A lone phenylalanine stands out at this binding site, the only aromatic side chain on a largely polar, charged surface of helices and loops. The target is a ribosomal RNA adenine methylase transferase N-terminal domain-containing protein from a Marinimicrobia bacterium, possibly just one domain of it, and the binder is a nanobody. All structures and outcomes here come from computed models assessed at the interface, and none is measured.

Target sequence: MIFWLIEQLDFWSDAYIMMQREVAERLIADVGTKQYGRISVVTSVYLKKKICLNIPPEVFYPKPKVRSSLVKFTKRTKSIVRDAEFVKFNNLVRTAFSMRRKMIKNTLAGYDFSSEVKNSIDFTRRPETISPKEFAFLTKSIL

Starting nanobody: EVQLVESGGGVVQPGGSLRLSCVASRIDVYDSIIAWYRQTPGNQRDWLATIQDGGKTTYADSVKGRFTVSRDNAKNTVYLQMNSLRPEDTALYYCRDLLFDYWGQGTLVTVSS

A model of the two together, with the target as the first chain:
Amino acid sequence: MIFWLIEQLDFWSDAYIMMQREVAERLIADVGTKQYGRISVVTSVYLKKKICLNIPPEVFYPKPKVRSSLVKFTKRTKSIVRDAEFVKFNNLVRTAFSMRRKMIKNTLAGYDFSSEVKNSIDFTRRPETISPKEFAFLTKSIL
Amino acid sequence: EVQLVESGGGVVQPGGSLRLSCVASRIDVYDSIIAWYRQTPGNQRDWLATIQDGGKTTYADSVKGRFTVSRDNAKNTVYLQMNSLRPEDTALYYCRDLLFDYWGQGTLVTVSS
């Protein structure tokens, strides 16, 4: 559903989607939180995301076993990453999160980066502390 | 379009202090990666300091301990506080949005007796 929304950006303005609360929390997670991960970063390229409503299970029949949340999606007016660079960005983020507990200097060791990003970003940081814009800057700076 | 405008440059004696301002329009500094650079005639621009969108700062060894980057989100401004200025700090100073490559026009700092 979410990636379909990204594929169809020209055809909608706002979207409201009900999903499991745990999924919603990962989508909207802020940098540095436990829930923050690859999906938080990648969806941030094109979308702003907000939980609008937490839905008690009692309003459904049959009652589901999990709690639900209503998430609002809006499009960014300016994407963090150019469309031509999105595949590179997605691969970088996936690689950084492949070993969540490892410093990005280790997981991204197969990449060559310009000195300007090496000056600005501390490569001893773990991926959960790296913002979506910092991942975009890393991607831009691949030699 | 996006604009970054530096100000606060001037003439100062060695050991003095100046505070430079980088005022942004059409971008928010709290959500941007902003860096300070300087340039002397005939040379390329040298990186001095960066403030990340989360507020963390990094500094070049040549200015660490003397220069401090900060921001005021309400004024949409990034500052460079320069202390213990030396004649070799004489340069044209620029701010830059690192992700989108917006540059200011620069502000001149002259350190001389």
């Amino acid at each position: 559903m979410i990636f379909w929304l990204i594929e169809q950006l020209d055809f909608w303005s706002d979207a409201y989607i009900m999903m499991q609360r745990e999924v919603a929390e990962r989508l909207i997670a802020d940098v540095g939180t436990k829930q923050y991960g690859r999906i938080s970063v990648v969806t941030s390229v094109y979308l702003k995301k907000k939980i609008c409503l937490n839905i008690p299970p009692e309003v459904f029949y049959p009652k589901p076993k999990v709690r639900s949340s209503l998430v609002k999606f809006t499009k960014r007016t300016k994407s963090i990453v150019r469309d031509a660079e999105f595949v590179k960005f997605n691969n970088l983020v996936r690689t950084a999160f492949s070993m969540r507990r490892k410093m990005i200097k280790n997981t991204l060791a197969g990449y060559d980066f310009s000195s300007e990003v090496k000056n600005s970003i501390d490569f001893t940081r773990r991926p959960e502390t790296i913002s979506p814009k910092e991942f975009a800057f890393l991607t831009k700076s691949i030699l | 379009e996006v604009q970054l405008v530096e100000s606060g440059g001037g003439v100062v004696q060695p050991g003095g202090s100046l505070r430079l301002s980088c005022v942004a329009s059409r971008i928010d500094v709290y959500d941007s990666i902003i860096a300070w650079y300087r340039q002397t005639p005939g040379n390329q621009r040298d990186w001095l300091a960066t403030i990340q969108d989360g507020g963390k700062t990094t500094y070049a060894d040549s200015v660490k301990g003397r220069f401090t980057v900060s921001r005021d989100n309400a004024k949409n401004t990034v500052y460079l506080q320069m202390n213990s200025l030396r004649p070799e700090d004489t340069a044209l100073y620029y701010c830059r949005d690192l992700l989108f490559d917006y540059w200011g026009q620069g502000t001149l700092v002259t350190v001389s007796s």

Residues are numbered sequentially along each chain, with no antibody numbering scheme. Every substitution is in the nanobody, and each trial is built on and compared with the best design so far.

## Trial 1: position 50

What does T50Q do in CDR2, where the threonine hydrogen-bonds to the target's S120 and rests against it?

Result: Predicted binding is reduced, and T50 stays. The glutamine only grazes S120, and the binder's Q52 loses its hydrogen bond to that residue's backbone. Other contacts shift, with the salt bridge to the target's K133 passing from the binder's D31 to D53. Glutamine is probably too long to place its polar group where the threonine hydroxyl sits.

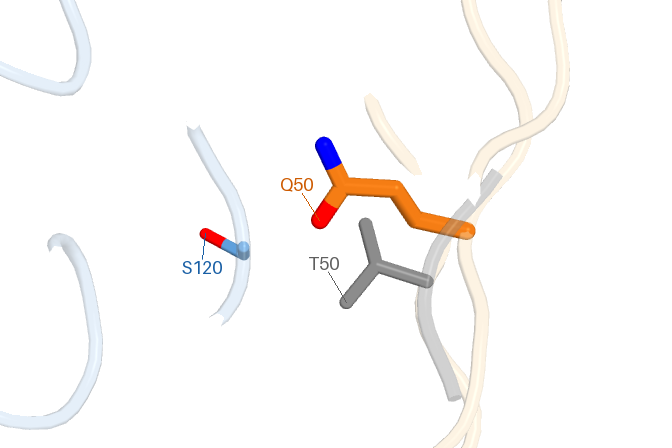
T50Q beside the target's S120, with the old side chain in gray, the new one in orange and the target in blue. Only one of the repeated predictions is pictured each time, with dashes for its possible hydrogen bonds; a bond that most other predictions lack is treated as absent in the text.

## Trial 2: positions 58 and 96

T58 in CDR2 hydrogen-bonds to the backbone of the target's N119. R96 in CDR3 forms a salt bridge with the target's E116, though it also lies near the positive K140. What happens with T58I and R96Y together?

Result: The pair is expected to hurt greatly and is dropped. The models give no reliable placement of the nanobody, so new contacts cannot be read. Isoleucine has no hydroxyl and tyrosine no positive charge, and either loss could be responsible.

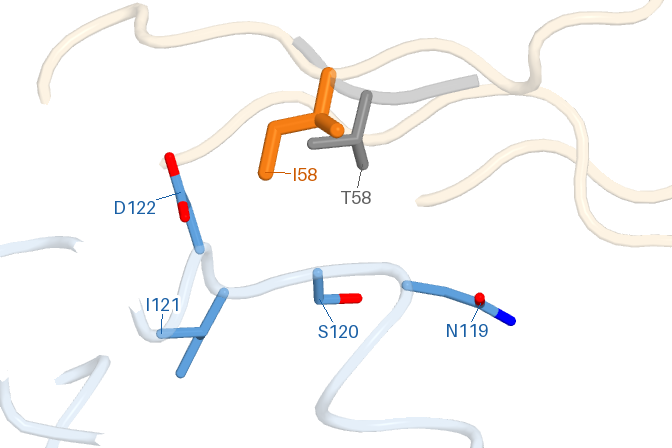
T58I with the target's N119, S120, I121 and D122.

## Trial 3: position 101

D101 in CDR3 forms a salt bridge with the target's K140. How does D101N, similar in shape but neutral, compare?

Result: It lowers predicted binding, so the aspartate is kept. N101 makes no consistent contact, and the backbones of the binder's L98 and L99 lose their hydrogen bonds to K140. A new hydrogen bond from the binder's Y37 to the target's E116 does not compensate. The negative charge may help hold K140 against CDR3.

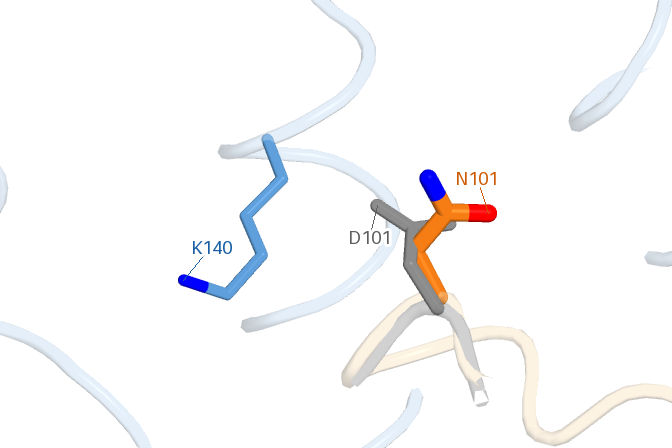
D101N and the target's K140.

## Trial 4: positions 33, 52 and 58

I33 in CDR1 lies against the target's K133, E134 and F137, the lone phenylalanine. Q52 in CDR2 touches the target's E134 and hydrogen-bonds to the backbone of S120, while the binder's T58 bonds to that of N119. What follows from combining I33N, Q52H and T58S?

Result: Predicted binding falls sharply, no dependable arrangement of the complex emerges, and none of the substitutions is kept. A polar asparagine against F137 is a plausible cause, but the rigid histidine ring or the smaller serine could also contribute.

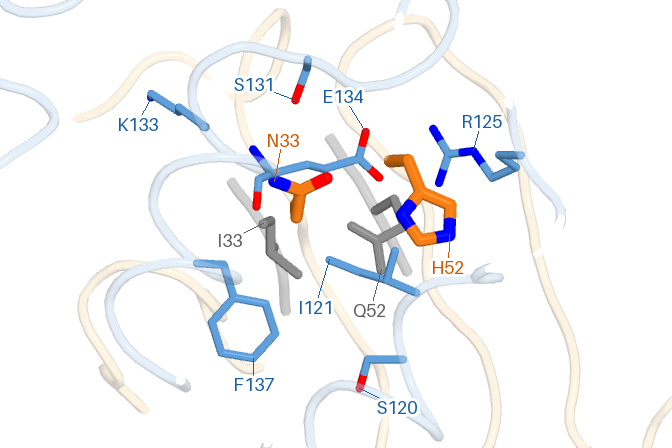
Q52H and I33N near the target's S120, K133, E134 and F137.

## Trial 5: position 33

What is the effect of I33P alone, replacing the CDR1 isoleucine that meets the target's K133, E134 and F137?

Result: This substitution is expected to hurt severely, and I33 stays. The nanobody's position on the target becomes uncertain. Proline has less reach than isoleucine, restricts the backbone and lacks an amide hydrogen, so the cause may be lost packing, a distorted CDR1 or both.

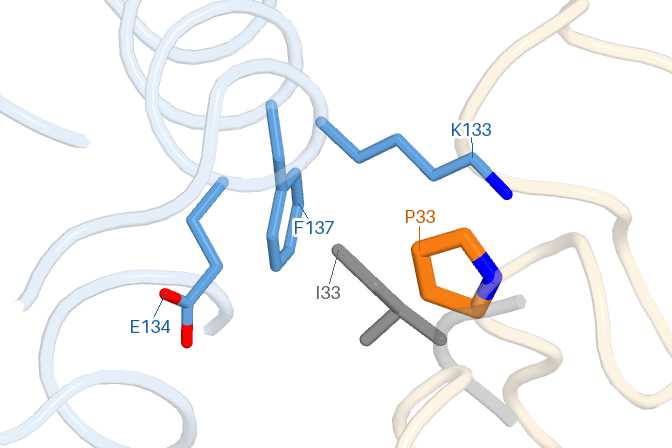
I33P with the target's K133, E134 and F137.

## Trial 6: position 56

K56 in CDR2 sits close to the target's R125, which is also positive. What does K56S change?

Result: Predicted binding is improved, and this becomes the best design so far. The serine makes only slight contact with R125, and no other contacts change. The gain therefore seems to come from removing repulsion between like charges.

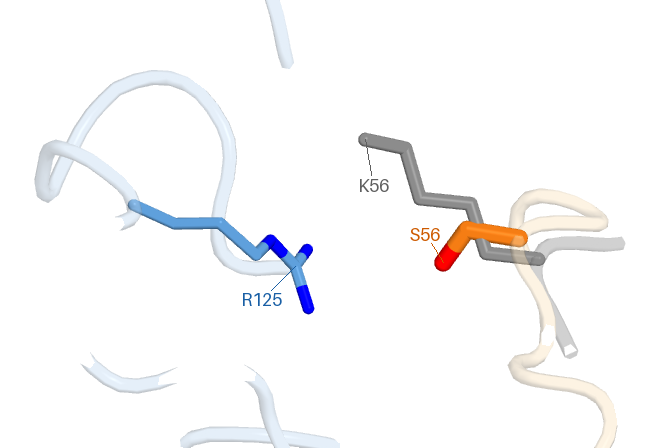
K56S and the target's R125.

## Trial 7: position 102

Y102, at the end of CDR3, hydrogen-bonds to the target's K78. How does the design fare with Y102L?

Result: The leucine is expected to hurt and is not carried forward. It has no stable contact with the target, although the binder's D31 now rests against the target's K133. Leucine cannot hydrogen-bond through its side chain, which may explain part of the loss, but removing the aromatic ring could also affect how CDR3 sits.

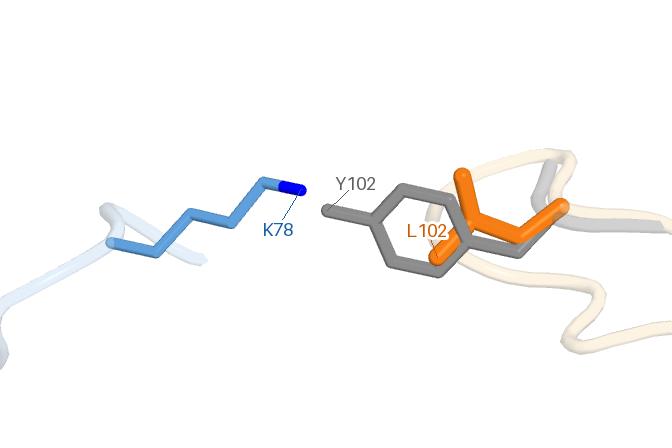
Y102L and the target's K78.

## Trial 8: positions 50, 56 and 99

In CDR2, T50 hydrogen-bonds to the target's S120 and S56 brushes its R125. L99 in CDR3 nestles against the target's K133, A136 and F137. What do T50I, S56V and L99A do as a group?

Result: Predicted binding is greatly reduced, with no trustworthy model of the complex, and the group is discarded. Two hydroxyls give way to nonpolar groups, while alanine removes most of a side chain that covers F137. Each change could be costly, and this trial cannot separate them.

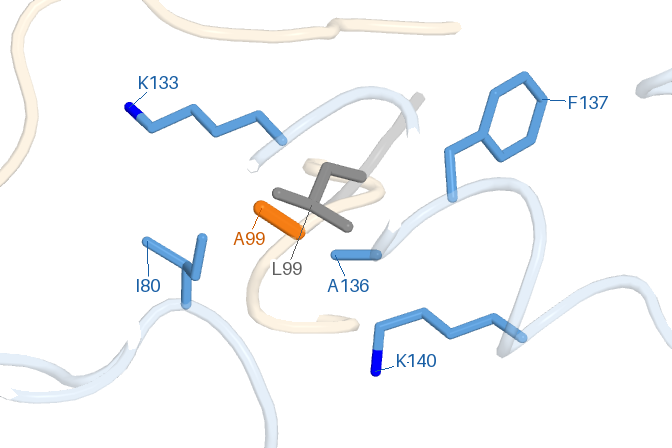
L99A with the target's I80, K133, A136, F137 and K140.

## Trial 9: position 31

D31 in CDR1 meets the target's K133 through a salt bridge and a backbone hydrogen bond. What happens with D31S?

Result: Predicted binding is essentially unchanged, and D31 is retained. Serine loses the salt bridge but keeps the backbone bond. The charge pair apparently adds little, as is common when water can solvate both partners.

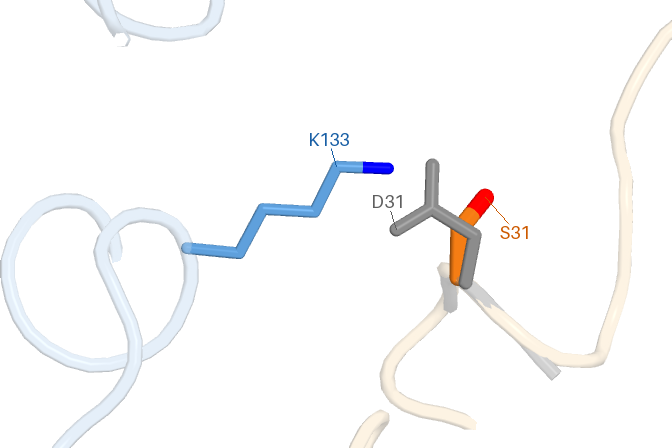
D31S and the target's K133.

## Trial 10: positions 52 and 54

Q52 hydrogen-bonds to the backbone of the target's S120 and touches its E134, while G54, also in CDR2, has no regular contact. What comes of Q52T with G54S?

Result: The pair is expected to help, and both substitutions join the best design so far. T52 gives up the S120 bond but hydrogen-bonds to E134 while still lying against it. S54 hydrogen-bonds to the target's R125 and E134. Hydroxyls can both donate and accept, which probably suits these opposite charges, though neither substitution can be credited alone.

The binder's L99 also gains contact with the target's I80. Meanwhile its Y102 loses the bond to the target's K78, suggesting that this bond is not essential.

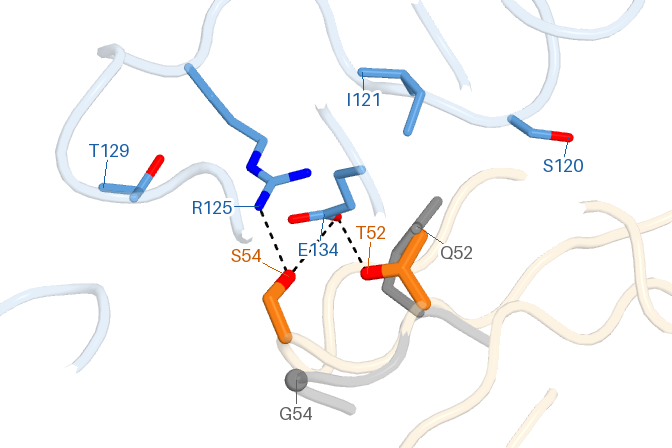
Q52T and G54S with the target's S120, I121, R125, T129 and E134.

## Trial 11: positions 33, 54 and 102

I33 now lies against the target's E134 and F137, and the binder's S54 bonds to the target's R125 and E134. Y102 in CDR3 has no consistent partner. How do I33K, S54H and Y102E perform together?

Result: There is a large drop in predicted binding, no convincing docking arrangement remains, and all three are set aside. Lysine would bring a charge beside the target's F137 and K133, and histidine may crowd the space serine occupies. The share of each substitution, including Y102E, is unknown.

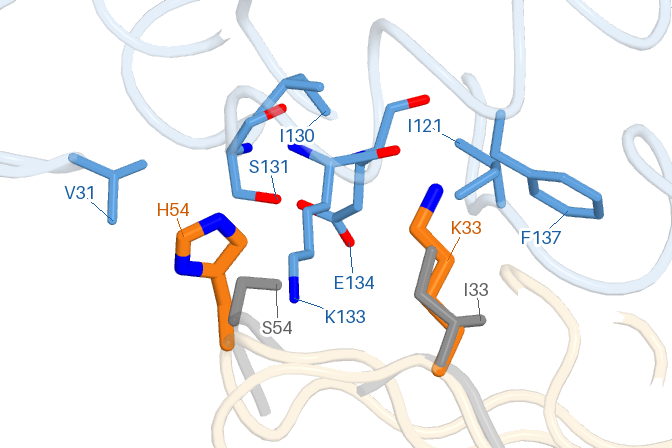
I33K and S54H, laid onto the earlier design's pose, near the target's S131, K133, E134 and F137.

## Trial 12: position 31

D31 touches the target's K133 and holds it by a salt bridge and a backbone hydrogen bond. What does the longer acid in D31E do?

Result: Predicted binding stays about level, so D31 remains. Glutamate keeps the salt bridge and backbone bond, while close packing against K133 shifts to the binder's D53. Together with D31S, this suggests a position that tolerates different polar side chains.

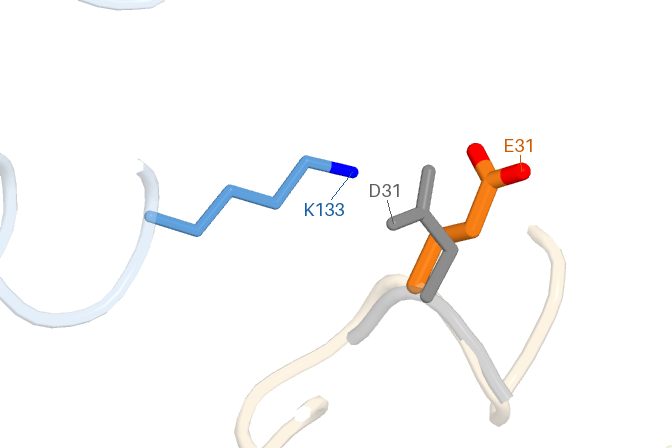
D31E beside the target's K133.

## Trial 13: position 53

D53 in CDR2 hydrogen-bonds to the target's S131 and lies near the negative E134. What is the effect of D53N?

Result: The substitution is expected to make little difference and is not adopted. Asparagine keeps the S131 bond and removes the like-charge pairing. The binder's S54 gains a hydrogen bond to the backbone of the target's T129, and Y102 regains its bond to the target's K78, while L99 loses touch with the target's I80. These contacts do not explain why there is no gain, although the repulsion may have been mild.

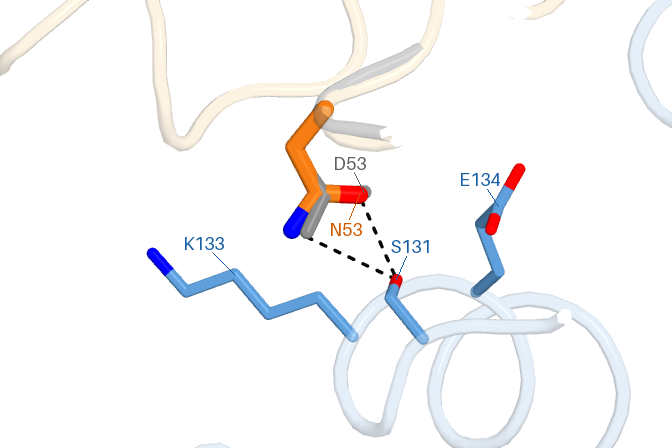
D53N with the target's S131, K133 and E134.

## Trial 14: positions 57, 58 and 100

In CDR2, T57 has no regular contact, while T58 bonds to the backbone of the target's N119 and touches its D122. F100 in CDR3 only skims the target's I80 and K140. What happens with T57L, T58N and F100D?

Result: Together they improve predicted binding, and all three enter the best design so far. D100 forms a salt bridge with the target's K78. N58 trades the threonine's contacts for packing against the target's S120, L57 has no steady partner, and the binder's L99 loses contact with the target's I80. Exchanging a little-used ring for a charge pair is a plausible source of the gain, but no variant tests F100D alone.

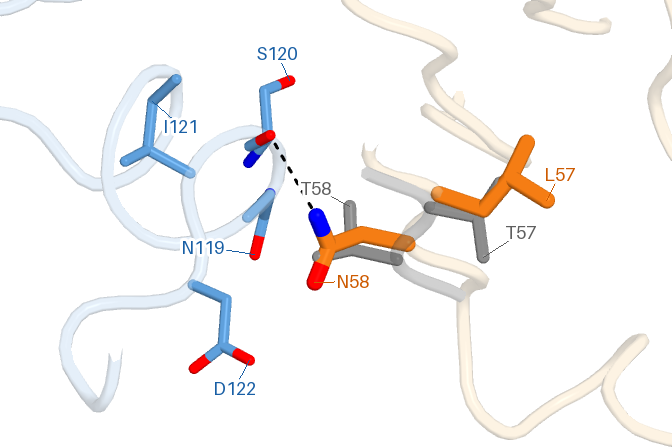
T58N and T57L near the target's N119, S120, I121 and D122.

## Trial 15: position 28

D28 in CDR1 makes no consistent contact with the target. What does D28L do?

Result: Predicted binding is unchanged, or nearly so, and D28 stays. Leucine finds no partner either, probably because this position lies too far from the target for its chemistry to matter.

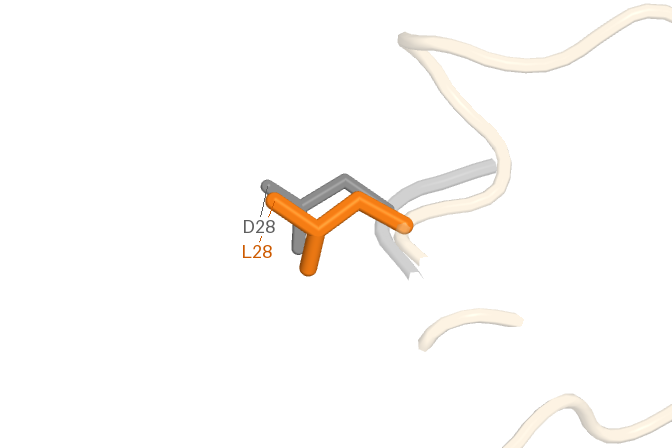
D28L, with no target residue close enough to be drawn.

## The resulting design

The best design overall comes from trial 14 and carries Q52T, G54S, K56S, T57L, T58N and F100D. Its predicted binding is greatly improved over the start, and its interface is modelled with confidence.

Final nanobody: EVQLVESGGGVVQPGGSLRLSCVASRIDVYDSIIAWYRQTPGNQRDWLATITDSGSLNYADSVKGRFTVSRDNAKNTVYLQMNSLRPEDTALYYCRDLLDDYWGQGTLVTVSS

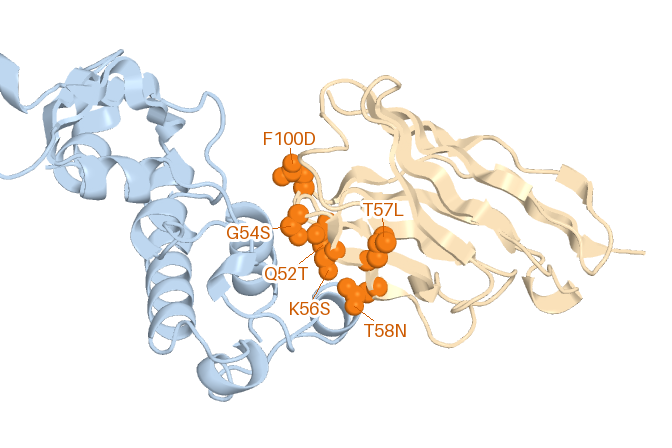
The whole final complex, with the target in pale blue, the nanobody in pale orange and the side chains that differ from the start as orange spheres.

## What this target wants

The predictions favor sizeable aliphatic side chains around the target's F137, supplied by the binder's I33, L98 and L99. Every variant that changes I33 or L99 is expected to bind far worse, although only I33P is tested alone.

In CDR2, the models prefer short polar side chains. The binder's T50 hydrogen-bonds to the target's S120, and D53 to its S131. The hydroxyls of the binder's T52, S54 and S56 serve the target's E134 and R125, with S56 hydrogen-bonding to R125 in the final model. A lysine at 56 and a glutamine at 50 are both best avoided.

In CDR3, the predictions favor complementary charges, with the binder's R96 facing the target's E116 and D100 facing its K78. The backbones of the binder's L98 and L99 hold the target's K140. D101 and Y102 are worth keeping despite having no steady contact in the final model, since D101N and Y102L each reduce predicted binding in earlier designs. By contrast, the charges at binder positions 28, 31 and 53 can each be removed with little predicted effect.